The target is acetoin:2,6-dichlorophenolindophenol oxidoreductase subunit alpha, from Mirini.

Target sequence: MAEKAAMRDIELTYELANPKGVDRVDRVLNTYKRKGSIENFSINEDEHKIFMRTSLAEPDVCKILKTCTKKVDVVHREETATQEAAPPAAPAGPAPPPAT

Starting antibody Fv, with its heavy (HC) and light (LC) chains each numbered sequentially: VH: EVQLQQSGPELVKPGASVKISCKASGYTFTDNTMNWVKQSHGKSLEWIGNIVVVFNNASYNQKFKGKATLTVDKSSTTAYMELRSLTSEDSAVYYCTRGSNYNNAMDYWGQGTTLTVSS VL: DIVMTQSHKFMSTSVGDRVSITCKASQDVKDFLAWYQQKPGQSPKLLIYSASSRFTGVPDRFTGSGSGTDFTFTISSVQAEDLAVYYCQQGFSRPYTFGGGTKLEIK

Folding the sequences together gives this model.
Amino acid sequence: MAEKAAMRDIELTYELANPKGVDRVDRVLNTYKRKGSIENFSINEDEHKIFMRTSLAEPDVCKILKTCTKKVDVVHREETATQEAAPPAAPAGPAPPPAT
Amino acid sequence: EVQLQQSGPELVKPGASVKISCKASGYTFTDNTMNWVKQSHGKSLEWIGNIVVVFNNASYNQKFKGKATLTVDKSSTTAYMELRSLTSEDSAVYYCTRGSNYNNAMDYWGQGTTLTVSS
Amino acid sequence: DIVMTQSHKFMSTSVGDRVSITCKASQDVKDFLAWYQQKPGQSPKLLIYSASSRFTGVPDRFTGSGSGTDFTFTISSVQAEDLAVYYCQQGFSRPYTFGGGTKLEIK
Repeated sequence: MAEKAAMRDIELTYELANPKGVDRVDRVLNTYKRKGSIENFSINEDEHKIFMRTSLAEPDVCKILKTCTKKVDVVHREETATQEAAPPAAPAGPAPPPAT
Repeated sequence: EVQLQQSGPELVKPGASVKISCKASGYTFTDNTMNWVKQSHGKSLEWIGNIVVVFNNASYNQKFKGKATLTVDKSSTTAYMELRSLTSEDSAVYYCTRGSNYNNAMDYWGQGTTLTVSS
Repeated sequence: DIVMTQSHKFMSTSVGDRVSITCKASQDVKDFLAWYQQKPGQSPKLLIYSASSRFTGVPDRFTGSGSGTDFTFTISSVQAEDLAVYYCQQGFSRPYTFGGGTKLEIK
């Protein structure tokens, strides 16, 4: 039985058709974070990089990002060990909201 | 119990810089973002930016780019915000606050750091 | 920037009354809306996340509803300790933004 879906850390570079398009990238990725398929992400505007921890396959990540960027390239990936066996020290946050 | 303990109040002159600390405890520091929020005169709240601790990567509200620099020290579970080129308009209460993993709500807040910029 | 508007800066009520505070977003924020309570001299405290979910330890009298652009925060039976400013906040699109706050006064 899988304790948790396998996660990978992906680093991508991106290009925007519109410099203000970062807001749209943020909105798109937040939707997937809400669903749980992206655990964490960060956008570095200065380096034009996106970092994410995700259970999504790399082609699917690229497909998602092509809806909100002009170009994306994966520049680094690493399968992360699930932070399993971490003791339940403190609550991570509120319970997930119910799906509509 | 999640706690965010901020450094004490600051009284500084215009043109100076200040670095406010936020010590986190009671949770795995890399599991969440750390956000910073400005509150002027008990008025509305402004999001300054956040840092995604696991990636050590900061993102900023455009209004605060060049004003604020966000960093973390994972080994001491401490977040920092540096404010530069201070003016009287920077006088406010500044909060660190933990980003939840749900819809970017901010679930735990530091006690606030009062910054007074006075000639 | 997504502008969050709380149309009433002040509301006056009595212990035991039902009160509702509204928040309107200038763009669709889905259910990425939180409500905070800030009592005098204190830090904000999260009450509602994801539009309608109560945070840990928040009494049942506090509820949130809405989605998209129109949101409502309701206190079903106001208590004396509910004297505070209430803020909405969207977390959908950076920069994340707060409403101007609604100060609840108890007569």

Nothing here is measured in a lab: all structures and outcomes are computed predictions.

Q: With HC asparagine 57 to aspartate and HC alanine 105 to serine, does the antibody hold onto the target as well as before?

A: No, it is predicted to hold on far less well. In the starting design, HC Asn57 in CDR-H2 hydrogen-bonds to target Ser42 and Asn44 and rests against Ser42 and Phe51, while HC Ala105 in CDR-H3 makes no lasting contact. The variant cannot be placed reliably on the target. Aspartate adds a charge and lacks asparagine's hydrogen-bond donor, which may spoil those bonds, though neither edit is tested alone. The starting design remains the incumbent, the best so far and the base for the next edits.

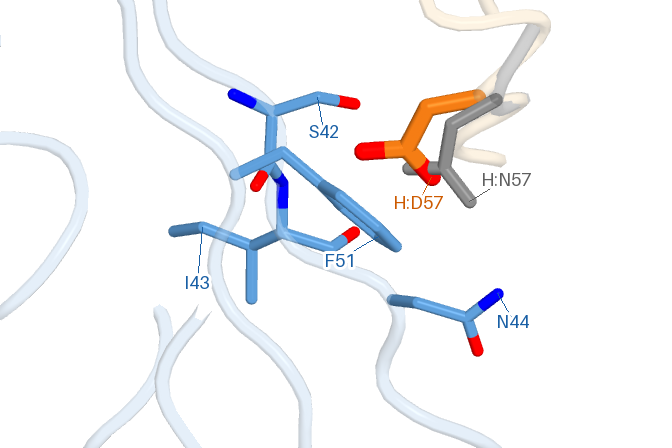
HC asparagine 57 to aspartate on the earlier pose, with the old side chain gray, the new one orange, and target Ser42, Ile43, Asn44 and Phe51 blue. Throughout, dashed lines are the polar contacts of just the one model drawn; the text goes by what most predictions agree on, which may be fewer bonds.

Q: What happens to binding with HC threonine 33 to valine, HC tyrosine 102 to lysine and LC tyrosine 96 to lysine?

A: Predicted binding drops sharply. Beforehand, HC Tyr102 in CDR-H3 lies against target Gly93 and Pro94, LC Tyr96 in CDR-L3 hydrogen-bonds to target Asp26, and HC Thr33 in CDR-H1 has no stable partner. No dependable pose emerges afterward. Giving up both tyrosines' contacts at once may be more than this interface can bear. The incumbent stays.

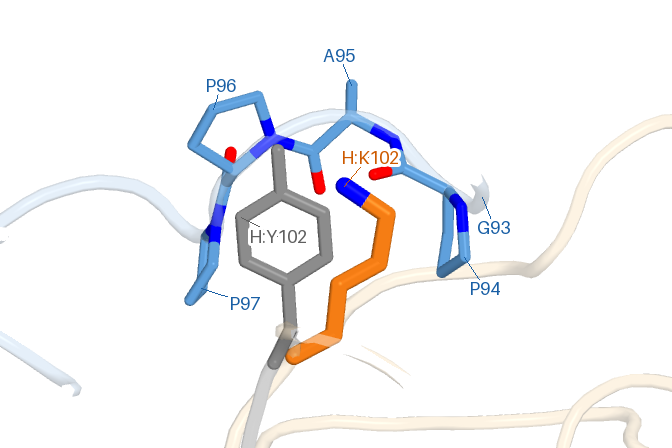
HC tyrosine 102 to lysine on the earlier pose, beside target Gly93 through Pro97.

Q: Is binding enhanced by HC phenylalanine 55 to tyrosine together with LC tyrosine 96 to asparagine?

A: No, it is predicted to be greatly diminished. HC Phe55 in CDR-H2 nestles against the target's strands at Asn40, Phe41, Phe51, Met52 and Arg53. An added hydroxyl may fit poorly there, and the shorter asparagine at LC 96 may not reach target Asp26. The variant's placement is too uncertain to check either idea, and neither edit is kept.

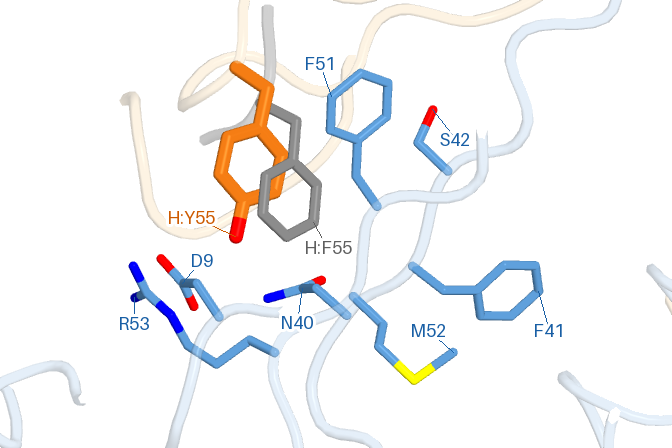
HC phenylalanine 55 to tyrosine on the earlier pose, among target residues including Asn40, Phe41, Phe51 and Arg53.

Q: How does a variant with HC phenylalanine 55 to isoleucine and LC serine 50 to phenylalanine compare with the incumbent?

A: It is expected to underperform by a wide margin. Isoleucine is hydrophobic but lacks the flat ring that covers the target's strands. LC Ser50 in CDR-L2, which has no regular contact, gives way to something much bulkier. Either change could explain why no convincing complex forms, and both are dropped.

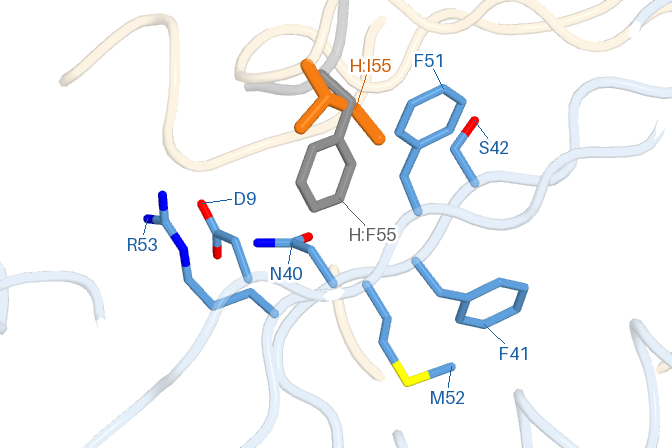
HC phenylalanine 55 to isoleucine on the earlier pose, near target Phe41, Phe51, Met52 and Arg53.

Q: Do HC asparagine 32 to tyrosine and HC tyrosine 102 to lysine make a tighter or a looser binder?

A: Tighter, according to the prediction. HC Asn32 in CDR-H1 gives up a hydrogen bond to the backbone of target Ala92, HC Tyr102 gives up target Gly93 and Pro94, and neither replacement finds a consistent partner. The pose shifts, and LC Tyr49 and LC Phe55 also leave target Pro94. All these contacts involve the target's proline-rich tail, so releasing a probably flexible segment may let the antibody sit better on the folded part. Both edits enter the new incumbent.

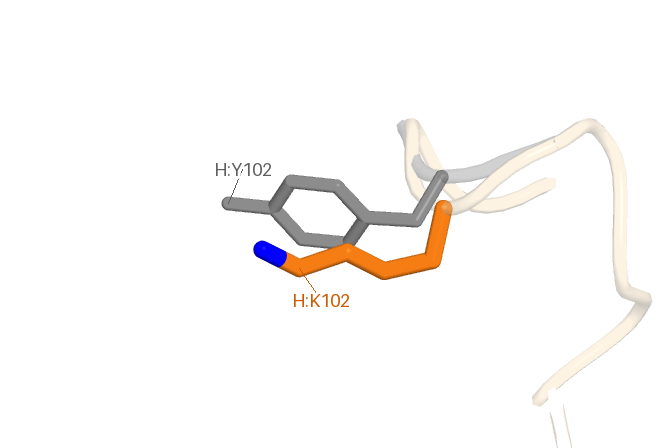
HC tyrosine 102 to lysine, with the old binder laid onto the new pose and no target residue near enough to draw.

Q: After HC phenylalanine 55 to glutamate and HC asparagine 103 to glutamine, does the antibody hold on as well as the incumbent?

A: No, its modelled hold is far weaker. Glutamate puts a charge where the ring meets target Phe51 and Met52, while glutamine lengthens a CDR-H3 side chain that hydrogen-bonds to target Arg34. The variant has no trustworthy pose. Lost aromatic packing is a plausible cause, though the edits cannot be separated. The incumbent stands.

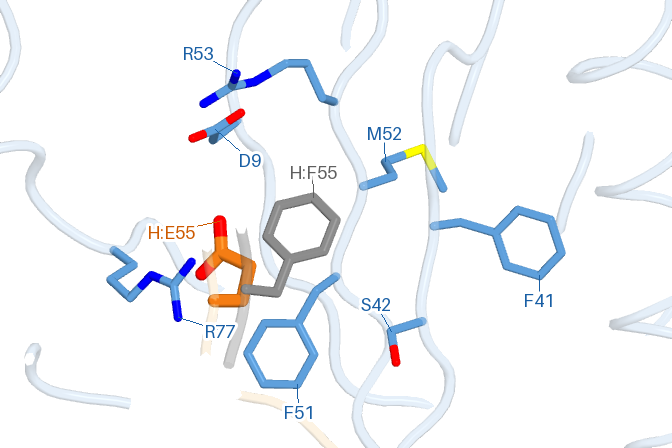
HC phenylalanine 55 to glutamate on the earlier pose, near target Phe41, Phe51, Met52 and Arg53.

Q: Suppose the edits are HC valine 54 to leucine, LC aspartate 31 to glutamate and LC phenylalanine 32 to tyrosine. What happens to binding?

A: Computed binding decreases steeply. In the incumbent's CDR-L1, LC Asp31 forms a salt bridge with target Arg34, and LC Phe32 leans on target Asn30 and Arg34. HC Val54 in CDR-H2 only grazes target Arg53. Each edit looks conservative but adds bulk, and the variant finds no clear position, perhaps because the fit around Arg34 leaves little room. None is carried forward.

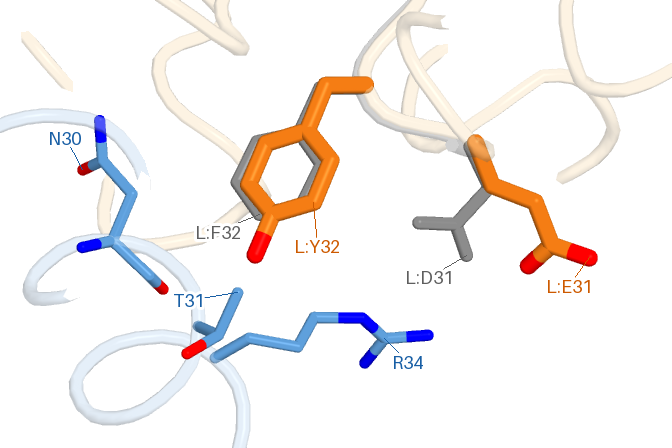
LC phenylalanine 32 to tyrosine and LC aspartate 31 to glutamate on the earlier pose, with target Asn30, Thr31 and Arg34.

Q: Does pairing HC phenylalanine 55 to tyrosine with HC asparagine 57 to leucine enhance binding?

A: No, predicted binding is much diminished. Both residues grip the target's strands, and leucine cannot make the side-chain hydrogen bonds that HC Asn57 offers target Ser42 and Asn44. That loss, the extra hydroxyl at HC 55, or both may be why no reliable pose results. The incumbent is unchanged.

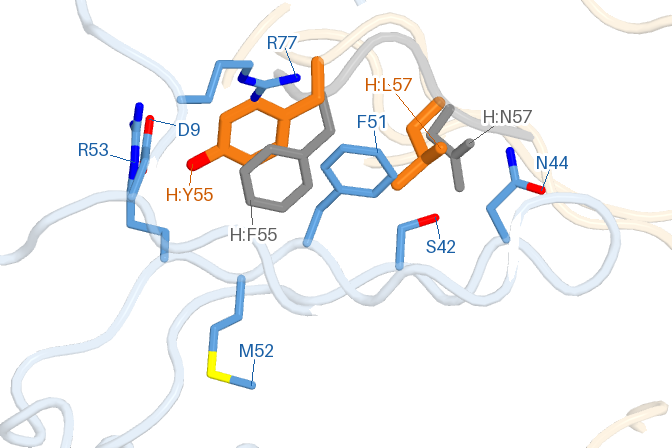
HC phenylalanine 55 to tyrosine and HC asparagine 57 to leucine on the earlier pose, near target Ser42, Asn44 and Phe51.

Q: How does the binder fare against the incumbent with HC aspartate 31 to threonine and HC phenylalanine 55 to serine?

A: It is predicted to fall far short. HC Asp31 in CDR-H1 merely brushes target Asn40, whereas HC Phe55 covers a broad patch that a small, polar serine could hardly fill. The new contacts cannot be read with confidence, but the missing ring is the likelier cause. Both edits are discarded.

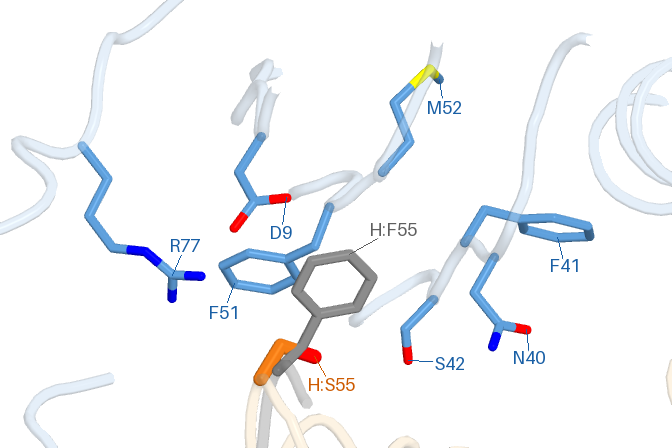
HC phenylalanine 55 to serine on the earlier pose, near target Asn40, Phe41, Phe51 and Met52.

Q: Is the variant with HC threonine 33 to valine, HC alanine 105 to serine and LC proline 95 to tyrosine a tighter or a looser binder?

A: Tighter, as modelled. HC Val33 skims target Asn40, as threonine does, and now Lys33 too. LC Tyr95 in CDR-L3 just reaches target Glu45, where proline has no contact, and HC 105 remains unengaged. As the pose shifts, HC Asn101 gains a hydrogen bond to target Asn40, HC Phe55 trades target Phe41 for Asp9, and HC Asn103 loses its bond to target Arg34. The gain may come from this reseating, but no single edit can claim it. All three join the incumbent.

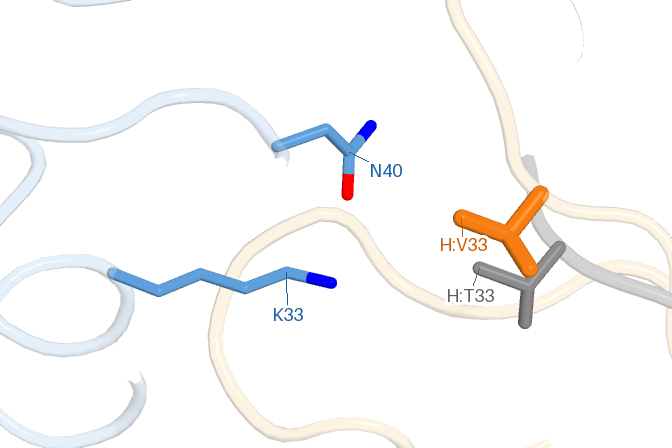
HC threonine 33 to valine, with target Lys33 and Asn40.

Q: With LC lysine 30 to glycine, does the antibody still hold on as well?

A: No, it is expected to hold on less well. Neither residue at this CDR-L1 position steadily touches the target, yet the pose moves. LC Arg94 gains packing with target Val22 and a salt bridge to Asp26, while LC Phe92 leaves target Thr31 and LC Ser93 loses its hydrogen bond and packing with target Arg27. Glycine's flexibility may unsettle the neighboring loops. The incumbent keeps its lysine.

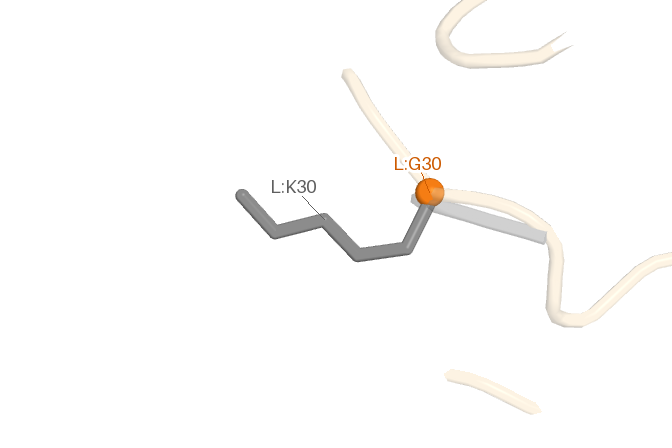
LC lysine 30 to glycine, with the old binder laid onto the new pose and no target residue in drawing range.

Q: What happens to binding when LC lysine 30 to glycine comes with LC serine 53 to asparagine?

A: Predicted binding decreases. Neither LC 30 nor LC 53, in CDR-L2, engages the target before or after. In the shifted pose LC Arg94 again bridges to target Asp26, but LC Phe92 leaves target Thr31, and hydrogen bonds vanish from LC Ser93 to target Arg27 and from HC Ser59 to the backbone of target Ile43. The resemblance to the previous variant points to the glycine. Neither edit is kept.

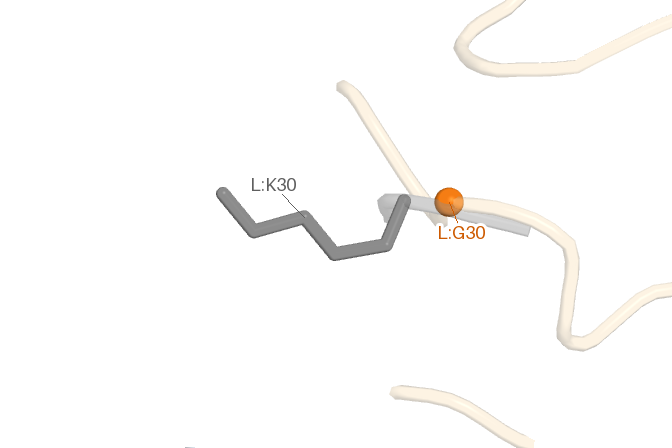
LC lysine 30 to glycine, with no target residue close enough to show.

Q: Is binding enhanced by LC tyrosine 96 to lysine alone?

A: Yes, it is predicted to be enhanced. By now LC Tyr96 no longer bonds to target Asp26, and lysine makes no lasting contact either, so the effect seems indirect. The pose adjusts, bringing HC Phe55 off target Asp9 and onto Asn40 and Phe41, and HC Asn101 against target Lys33. Hydrogen bonds from HC Ser59 to target Ile43 and from HC Asn104 to target Asn30 are lost. This variant becomes the incumbent. It now carries all three edits that fare so poorly together in the second variant, which suggests that their value depends on the surrounding sequence.

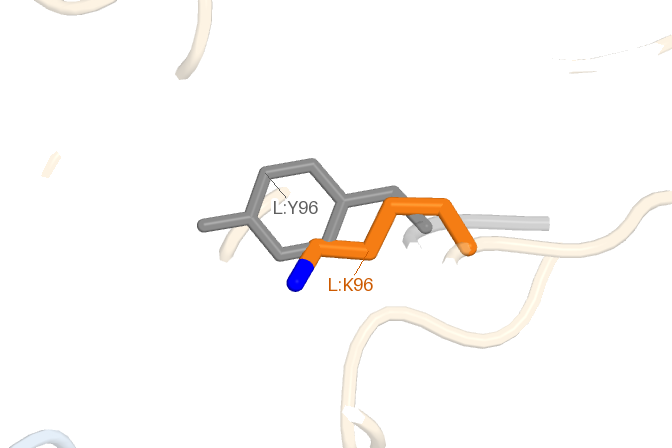
LC tyrosine 96 to lysine, with no target residue near enough to appear.

Q: How does a variant with HC valine 52 to threonine and LC phenylalanine 32 to leucine measure up to the incumbent?

A: It is predicted to underperform. HC Val52 in CDR-H2 presses on target Asn40 and Ser42, while threonine keeps only Ser42 and adds a hydrogen bond to it. LC Leu32 hardly reaches target Arg34, which the ring lies against. With the pose shifted, HC Ser59 and HC Asn101 gain backbone hydrogen bonds with target Ile43 and Lys33, but HC Asp31 and HC Asn57 lose theirs with target Asn40 and Ser42. HC Asp31 also escapes the like charge of target Glu39. The lost packing and bonds may outweigh these gains, and the incumbent stays.

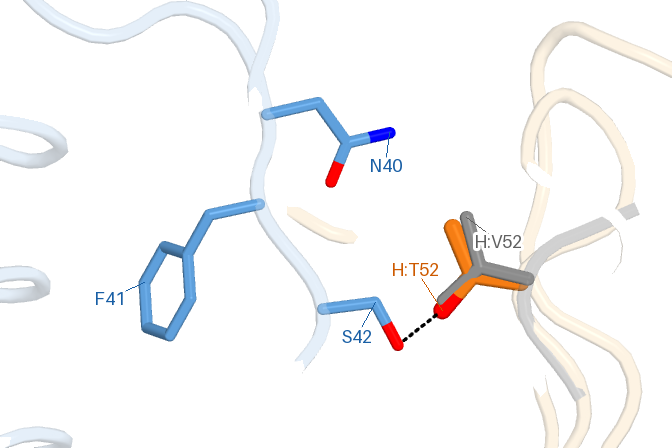
HC valine 52 to threonine, with the old binder laid onto the new pose beside target Asn40, Phe41 and Ser42.

Q: Does LC aspartate 31 to asparagine give a tighter or a looser binder?

A: Looser, by prediction. Asparagine is about the same size but neutral, and the salt bridge to target Arg34 disappears. HC Lys102 and LC Ser50 also lose hydrogen bonds to that arginine, although HC Ser59 regains its bond to the backbone of target Ile43. This lone edit suggests that the negative charge holds Arg34 in place for its other partners. The aspartate is retained.

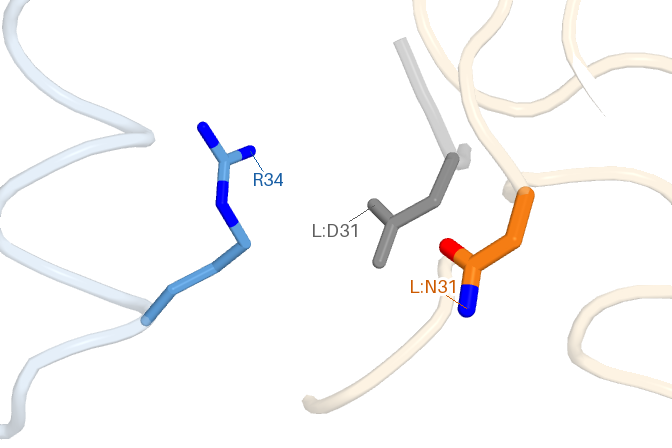
LC aspartate 31 to asparagine, with target Arg34.

The best design overall carries HC asparagine 32 to tyrosine, threonine 33 to valine, tyrosine 102 to lysine and alanine 105 to serine, plus LC proline 95 to tyrosine and tyrosine 96 to lysine. It is predicted to bind far better than the start, with a confidently modelled interface.

Final sequence: VH: EVQLQQSGPELVKPGASVKISCKASGYTFTDYVMNWVKQSHGKSLEWIGNIVVVFNNASYNQKFKGKATLTVDKSSTTAYMELRSLTSEDSAVYYCTRGSNKNNSMDYWGQGTTLTVSS VL: DIVMTQSHKFMSTSVGDRVSITCKASQDVKDFLAWYQQKPGQSPKLLIYSASSRFTGVPDRFTGSGSGTDFTFTISSVQAEDLAVYYCQQGFSRYKTFGGGTKLEIK

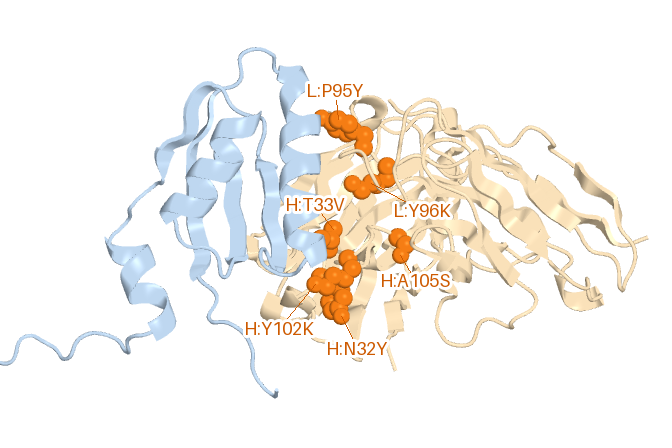
The whole final complex, with the target pale blue, the binder pale orange and the side chains that differ from the start as orange spheres.

The predictions favor a binder that grips this target's strands and helical face and leaves its proline-rich tail alone. On the strands, they favor a plain aromatic ring at HC Phe55 against target Phe41, Phe51 and Met52, a neutral amide at HC Asn57 for target Ser42 and Asn44, and a small hydrophobic side chain at HC Val52. These preferences are inferred from variants with several edits.

On the helical face, target Arg34 is best served by a negative charge at LC Asp31, probably with the ring of LC Phe32 alongside. CDR-L3 completes the modelled grip: LC Phe92 lies against target Arg27, LC Ser93 hydrogen-bonds to target Asp23, LC Arg94 forms salt bridges with target Asp26 and Glu45, and LC Tyr95 hydrogen-bonds to that same glutamate.

The predictions argue against replacing HC Phe55 or HC Asn57, neutralizing LC Asp31, or putting glycine at LC 30. They favor keeping the anchors intact and editing nearby positions that adjust how the antibody sits.